Scientist: The target is the bacterial tRNA threonylcarbamoyladenosine biosynthesis protein TsaE: MPRFFFTTASEKETQALGEKLGAALQDGAVVLLDGEIGAGKTCFTRGLAKGLGLDPDDVASPTFTLVHEHRNGRRLYHMDLYRLSSAREAEEGGLMEYFAEDAVAVVEWPAPIAGMIGPGAVRVGIAVGVTDDERKITMDIPEGMAFGPEGI

The starting minibinder is: MKRSSYTMEDGVKFEIEVYDKSGNIRVRREDLKTGESRLHHFIPKDAVEALKEFAKDANLSKEQKESLIKHFRKIHGGDEDELREVILKNQ

The two are predicted to dock like this:
């Protein structure tokens, strides 16, 4: 699985990178999005939503909700698993339903379910760089997907 | 899974589902004219605050909030005064 590296200098650039990925995603795609608190996971997800043709302003960091659906044409399930401690909790809670063939799923804090997700998932890591606005972003992208570092 | 589904006179459909094993709750608002949809899925421990979050995110009218509280209580339960205070009165 090819791995790509990006450096962004602002929230705008981080969102733009998410948008580029979103535009390349087909229905049934799963994006596992990892990073420390405040690294920009939700900013990236807003970009991804925009790339799917959804309104990025509808995407917010959930506080009490595990899954948000955004649908206007394409369907996005935005999941935040920070509060979960196990794969069993996810299964019993009905969360595996959101990995559907007619939707894109983006999972923040994916550790509880990462072992249950197939090798075809996009895996994104976001870390804070040298400055407060800089981000170091890695992406593991399945071969055959029309996405790469050119154009950023 | 327990399910309550209803459509309001303004053409907005709501679904409330409660999962048997976990008690997790799923709430969906769908505008039947446009097809726009919002869904929140949450754990029962957080249900009151999560419903507040959903009502705000889905931009529910007062009538839609009142109906949501009524139907949520039928399927899940909960204290009516608390639900009304959190969802209707905390803006």

Colleague: All structures and binding effects here come from computed predictions, not measurements.

Scientist: Does R38->Y/L39->H/D57->Y cost us anything in binding?

Colleague: Yes, a great deal of predicted binding is lost. On the binder's fourth strand, Y38 gives up arginine's salt bridge to target D58 and rests against H70 instead. H39 adds hydrogen bonds to target E69 and Y98, and helical Y57 reaches target A60 and P62, but these apparently don't compensate.

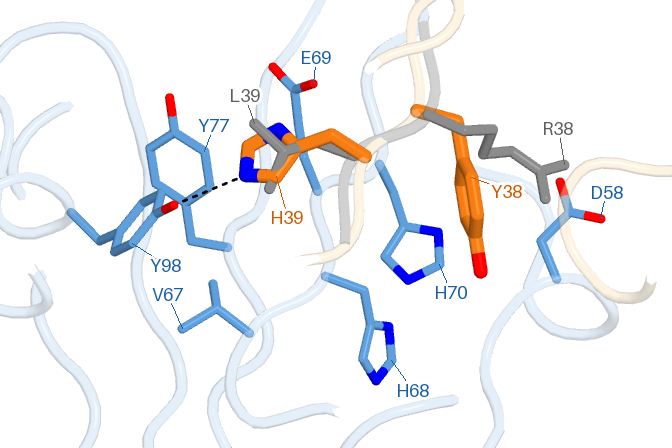
L39->H and R38->Y near target D58, E69, H70 and Y98, with old side chains gray, new ones orange and target residues blue. Here and below, any dashes link polar atoms that lie close in one sampled model; a bond that most other predictions lack is treated as absent in the text.

Scientist: Which direction does affinity move with Y19->S/S22->R?

Colleague: Sharply downward, in the prediction. Y19, on the second strand, lies against target G94 and hydrogen-bonds to E97; serine is probably too short to reach. In the following loop, R22 touches target E92 but loses serine's hydrogen bond to its backbone.

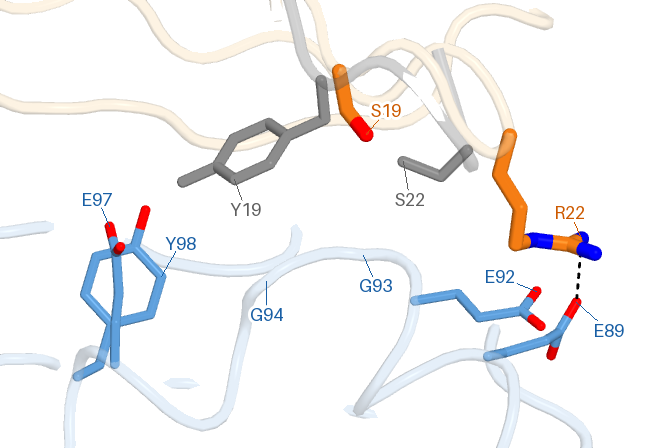
Y19->S and S22->R near target E92, G94 and E97.

Scientist: Does E36->L/R38->I weaken binding?

Colleague: Yes, it is predicted to. Binder position 36 only grazes the target either way. Isoleucine at 38 cannot pair with the acidic target D58, so the missing salt bridge is the likelier cause.

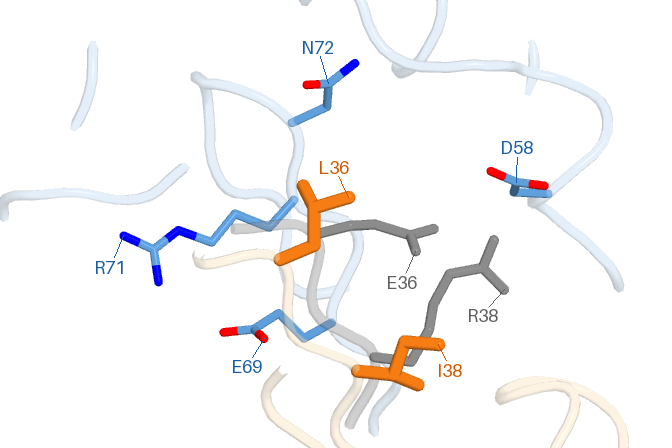
E36->L and R38->I near target D58, E69, R71 and N72.

Scientist: Would ordering R28->I/L39->V give me a better binder than I have now?

Colleague: No, expect a worse one. On the third strand, I28 loses arginine's salt bridge to target E69. V39 keeps the backbone pairing with E69 but no longer reaches target Y98. Either change could be responsible.

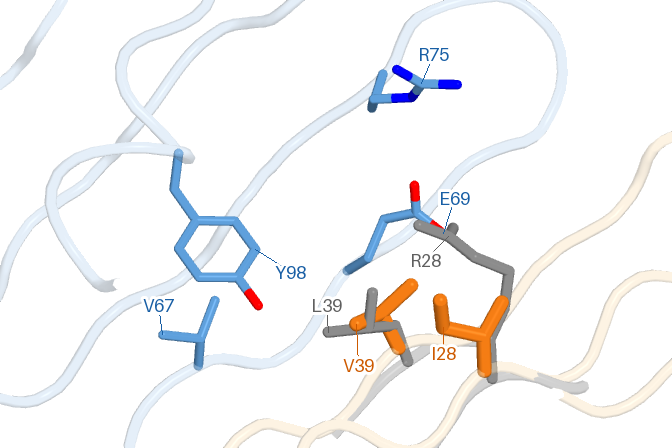
L39->V and R28->I near target E69, R75 and Y98.

Scientist: Is Y19->D/K52->R tolerated without loss of affinity?

Colleague: No, modelled affinity falls. D19 loses the tyrosine's contacts, and its negative charge may suit target E97 poorly. Binder S22, N24 and R26 each lose a contact too, while helical R52 merely brushes target F64.

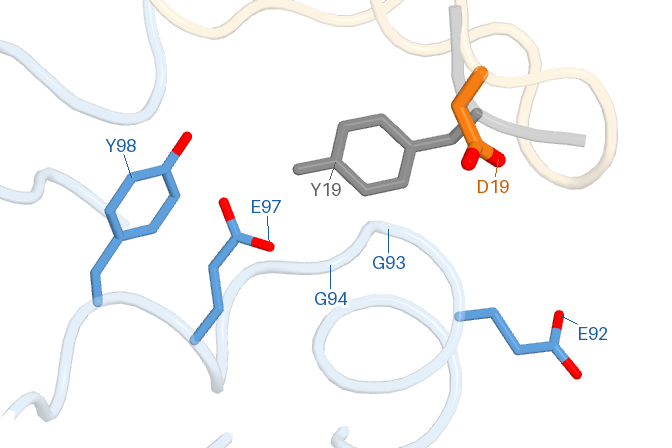
Y19->D near target G93, G94 and E97.

Scientist: Does the Y19->S/E53->K variant lose affinity?

Colleague: Yes, predicted affinity drops. Position 19 again leaves the interface. In the first helix, E53 accepts hydrogen bonds from the target's T63 to T65 loop; lysine cannot accept them and just leans on T63.

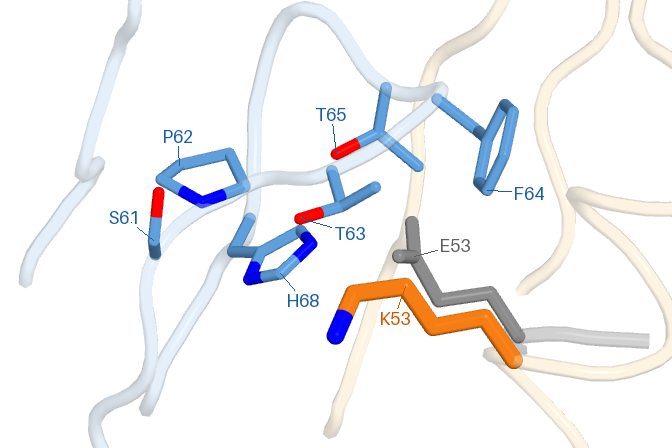
E53->K near target T63, F64 and T65.

Scientist: Does N24->H/E49->L cost us any binding?

Colleague: No, it gains predicted binding. On the third strand, H24 trades a hydrogen bond to the backbone of target G93 for one to E89, and nestles against both. Helical L49 meets target F64 as glutamate did, but a nonpolar side chain plausibly suits that ring better. This candidate becomes the template.

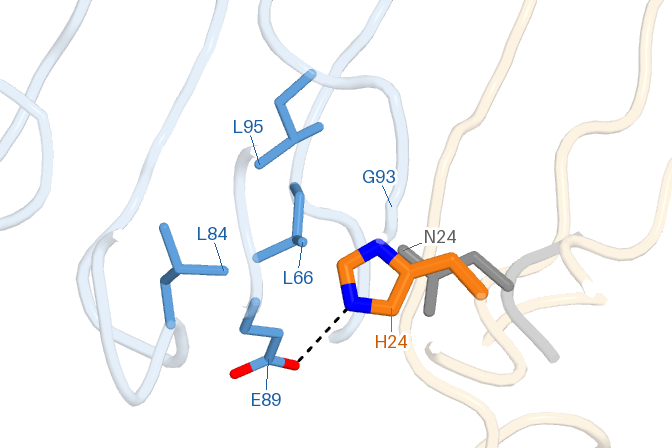
N24->H near target E89 and G93.

Scientist: Which way does affinity go with H40->Y/A50->G?

Colleague: Downward, by the prediction. Y40, on the fourth strand, still sits against target T65 and H68 but drops the hydrogen bond to T65. G50 nearly loses touch with target F64, and glycine may loosen the helix. Binder R38's salt bridge and two E53 hydrogen bonds also disappear.

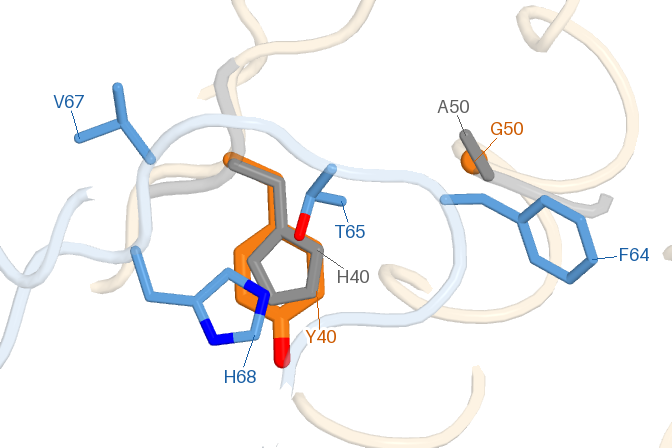
H40->Y and A50->G near target F64, T65 and H68.

Scientist: Does Y6->Q/I43->M/I75->L weaken binding?

Colleague: No, computed binding looks about the same. Binder positions 6 and 75 have no lasting target contact. M43, in a loop, keeps the hydrophobic contact with target L66 and adds R83, without evident benefit. The template stays.

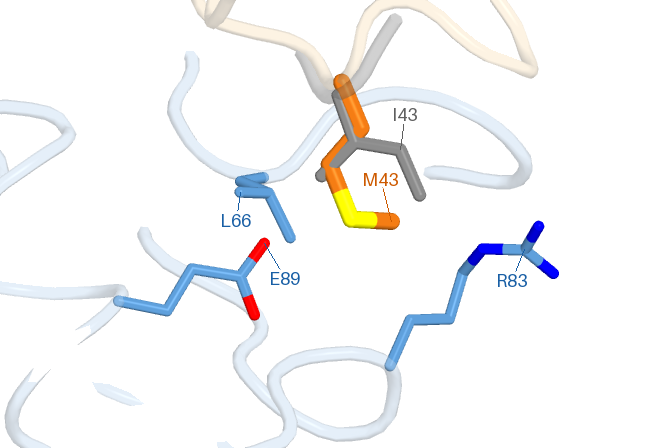
I43->M near target L66 and R83.

Scientist: Would H41->M/E53->Q give me a better binder?

Colleague: No, a much worse one is predicted. On the fourth strand, M41 preserves the backbone pairing and still lies among target V67, L95 and Y98, but loses histidine's hydrogen bonds to Y98 and the G93 backbone. Q53 lets go of the target's T63 to T65 loop. Two polar anchors vanish together, so their shares are unclear.

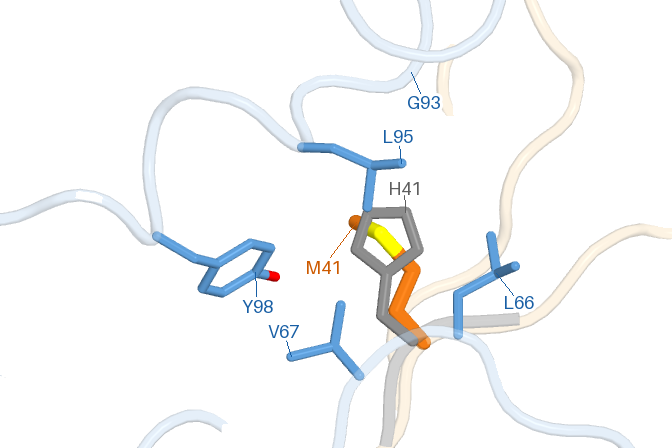
H41->M near target V67, G93, L95 and Y98.

Scientist: Is F42->M/L49->M tolerated?

Colleague: Yes, with predicted affinity essentially unchanged. Binder F42 only skims the target, so M42 has little to lose. M49 covers target F64 as leucine does, suggesting either nonpolar chain serves. Neither is carried forward.

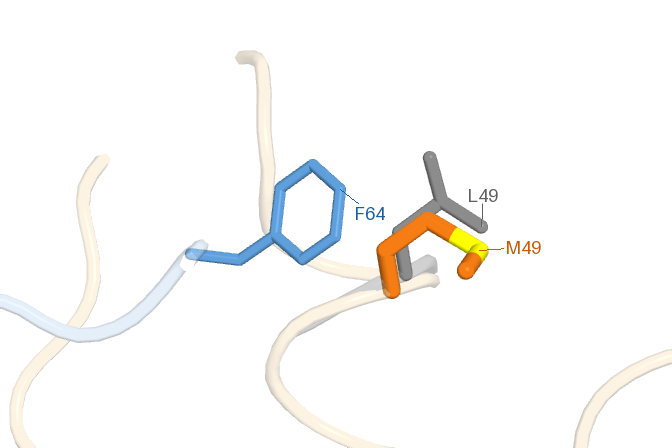
L49->M beside target F64.

Scientist: Does the Y19->R/R38->T/A50->I variant lose affinity?

Colleague: Yes, the modelled loss is large. R19 forms a salt bridge with target E97 and a hydrogen bond to the G93 backbone. But T38 abandons target D58, and the bulkier I50 hardly meets F64. One new ion pair evidently doesn't rescue the combination.

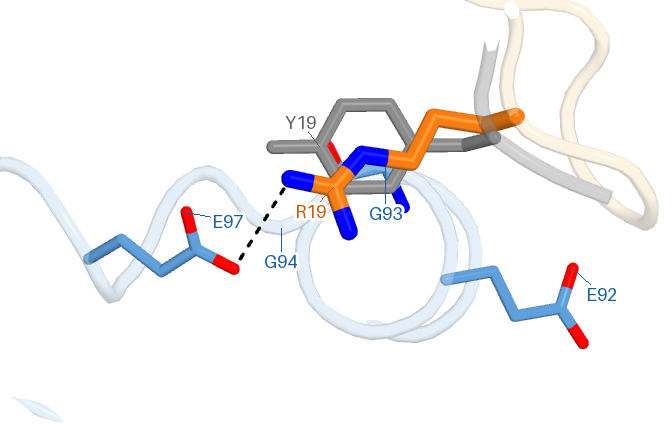
Y19->R near target G93, G94 and E97.

Scientist: Does H24->S/E36->A cost us anything?

Colleague: Yes, predicted binding is lost. S24 hydrogen-bonds to the backbone of target G93 but gives up E89 and the ring's packing. A36 removes a negative charge near target D58, which ought to help, so I suspect position 24.

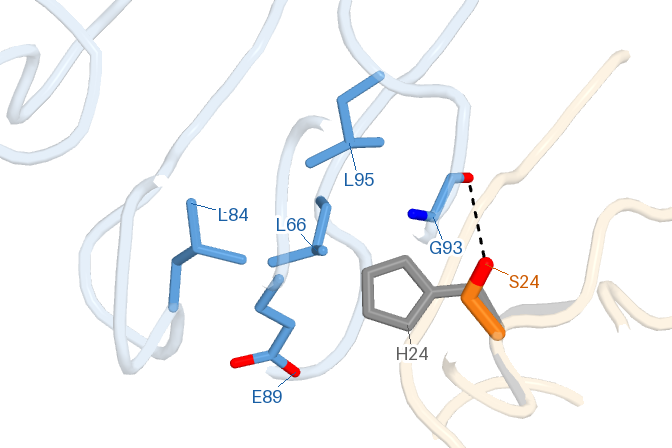
H24->S near target E89 and G93.

Scientist: Where does affinity move with K21->Q/R28->Q/E36->R?

Colleague: It stays about level in the prediction. Loop residue Q21 touches target E92 as lysine does. Q28 forfeits the salt bridge to target E69, while R36 removes the like-charge pairing with D58. Either these offset or neither matters much. We keep the template.

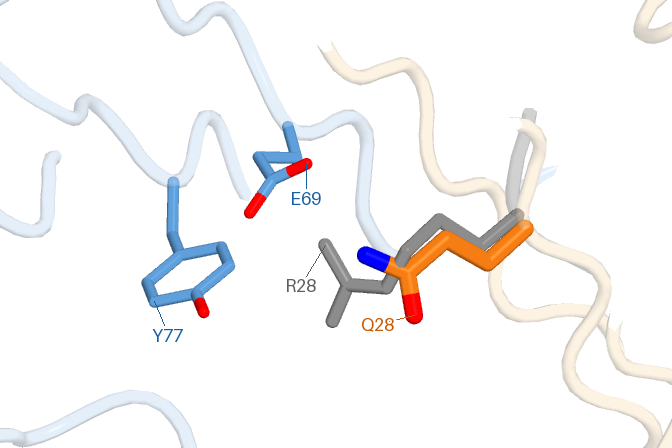
R28->Q near target E69 and Y77.

Scientist: Does L39->A/H40->Y weaken binding?

Colleague: No, it is predicted to strengthen it. A39 retains the backbone pairing with target E69 while releasing Y98. Y40 lies against target T65 and H68, and binder F42 settles onto T65, although E53 loses its hydrogen bonds to T63. The contacts don't clearly explain the gain. Y40 fared worse alongside G50, so its companion substitution seems to matter. This is the new template.

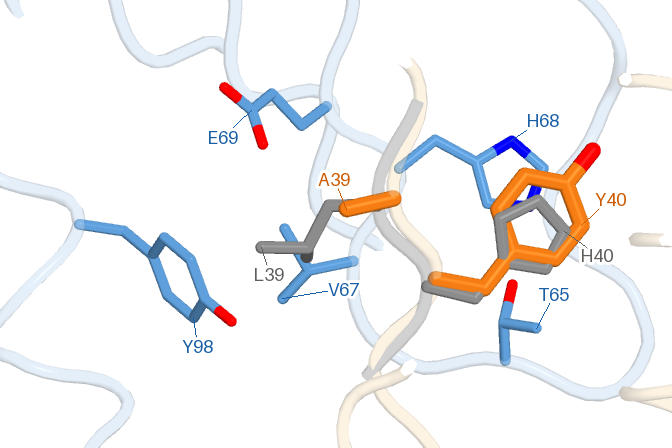
L39->A and H40->Y near target T65, H68, E69 and Y98.

Scientist: Would E36->K/L49->M be a better binder to order?

Colleague: No, expect an equivalent one. K36 stays against target N72 and adds a salt bridge to D58, perhaps too exposed to count for much. M49 again stands in for leucine on target F64. The template is unchanged.

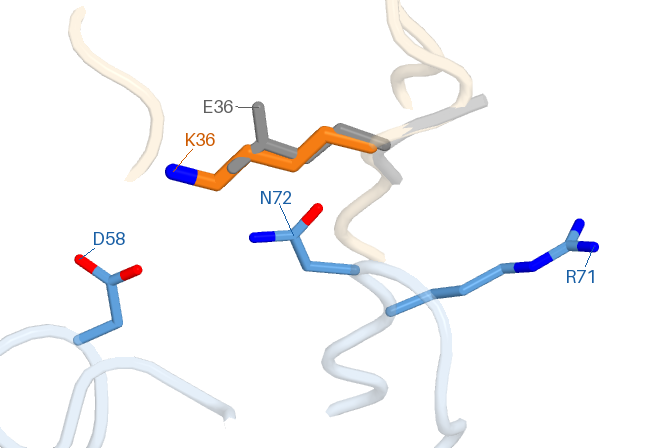
E36->K near target D58, R71 and N72.

Scientist: Is F42->Y/D46->Y/A50->I tolerated without loss of affinity?

Colleague: No, computed affinity declines. Y42 keeps the contact with target T65. In the loop before the first helix, Y46 stays on target F64 but loses aspartate's salt bridge to R83. I50 touches target F64 and T65 while binder E53 comes off F64, which might reflect crowding.

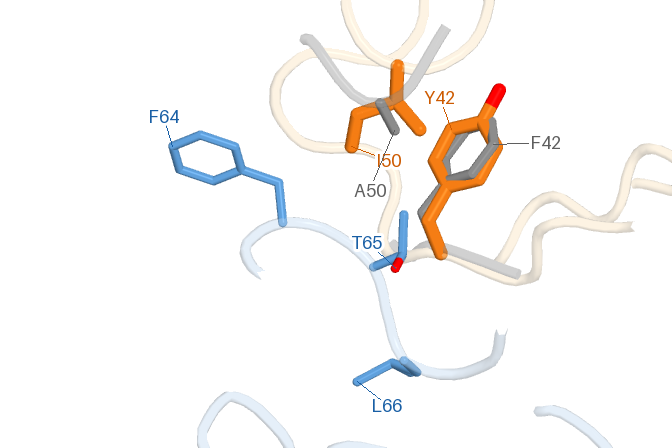
F42->Y and A50->I near target F64, T65 and L66.

Scientist: Does the R28->E/D46->Y/N59->K variant lose affinity?

Colleague: No, it gains predicted affinity. Here Y46 lies against both F64 and R83 of the target and hydrogen-bonds to R83, which binder I43 now touches too. E28 sacrifices the salt bridge to target E69 but removes a positive charge near R71 and R75. K59 makes no lasting contact. The aromatic fit and reduced repulsion may both help, despite binder Y19 losing its hydrogen bond to target E97. These substitutions are kept.

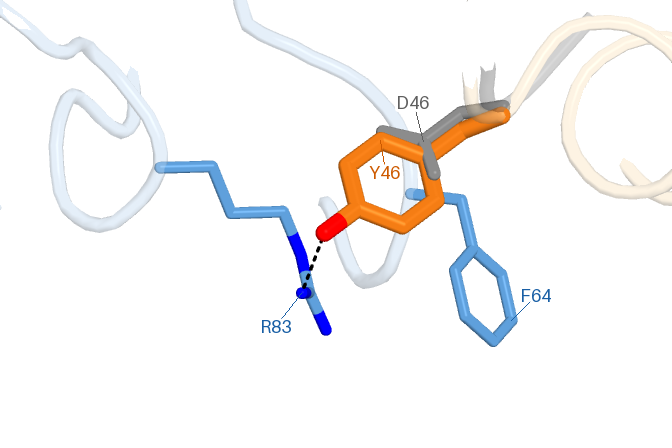
D46->Y near target F64 and R83.

Scientist: Which design comes out best overall?

Colleague: That last candidate, which carries N24->H/R28->E/L39->A/H40->Y/D46->Y/E49->L/N59->K. It is predicted to bind far better than the start, with a confidently modelled interface.

Its sequence is: MKRSSYTMEDGVKFEIEVYDKSGHIRVEREDLKTGESRAYHFIPKYAVLALKEFAKDAKLSKEQKESLIKHFRKIHGGDEDELREVILKNQ

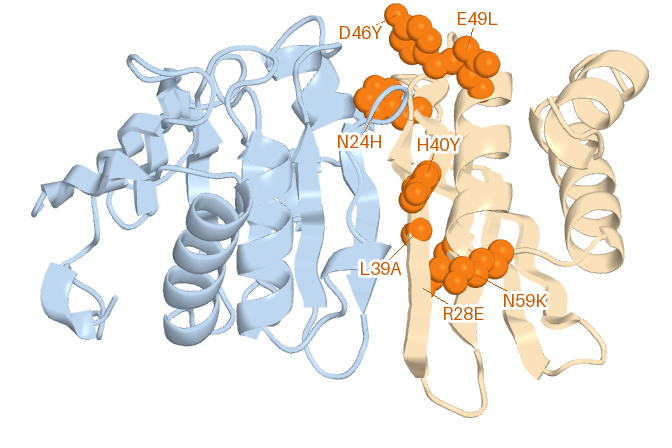
The final complex, with the target pale blue, the binder pale orange and side chains that differ from the start as orange spheres.

Scientist: So what does this target want from a binder?

Colleague: The predictions favor a strand, binder residues 37 to 41, paired backbone to backbone with the target's L66 to R71 strand. Along it, they favor arginine at 38 for target D58, alanine at 39 together with tyrosine at 40, and histidine at 41 to pack and hydrogen-bond near target G93 and Y98. On one flank, histidine at 24 suits target E89 and tyrosine at 19 lies by G93. On the other, target F64 suits leucine or methionine at 49 and, in the final combination, tyrosine at 46, which also engages R83.

Binder position 28 needs no positive charge, and 36 accepts either charge. Avoid replacing binder Y19, R38, H41, A50 or E53, since every candidate that does so is predicted to bind worse. Substitutions always come in groups here, so each single-position preference remains an inference.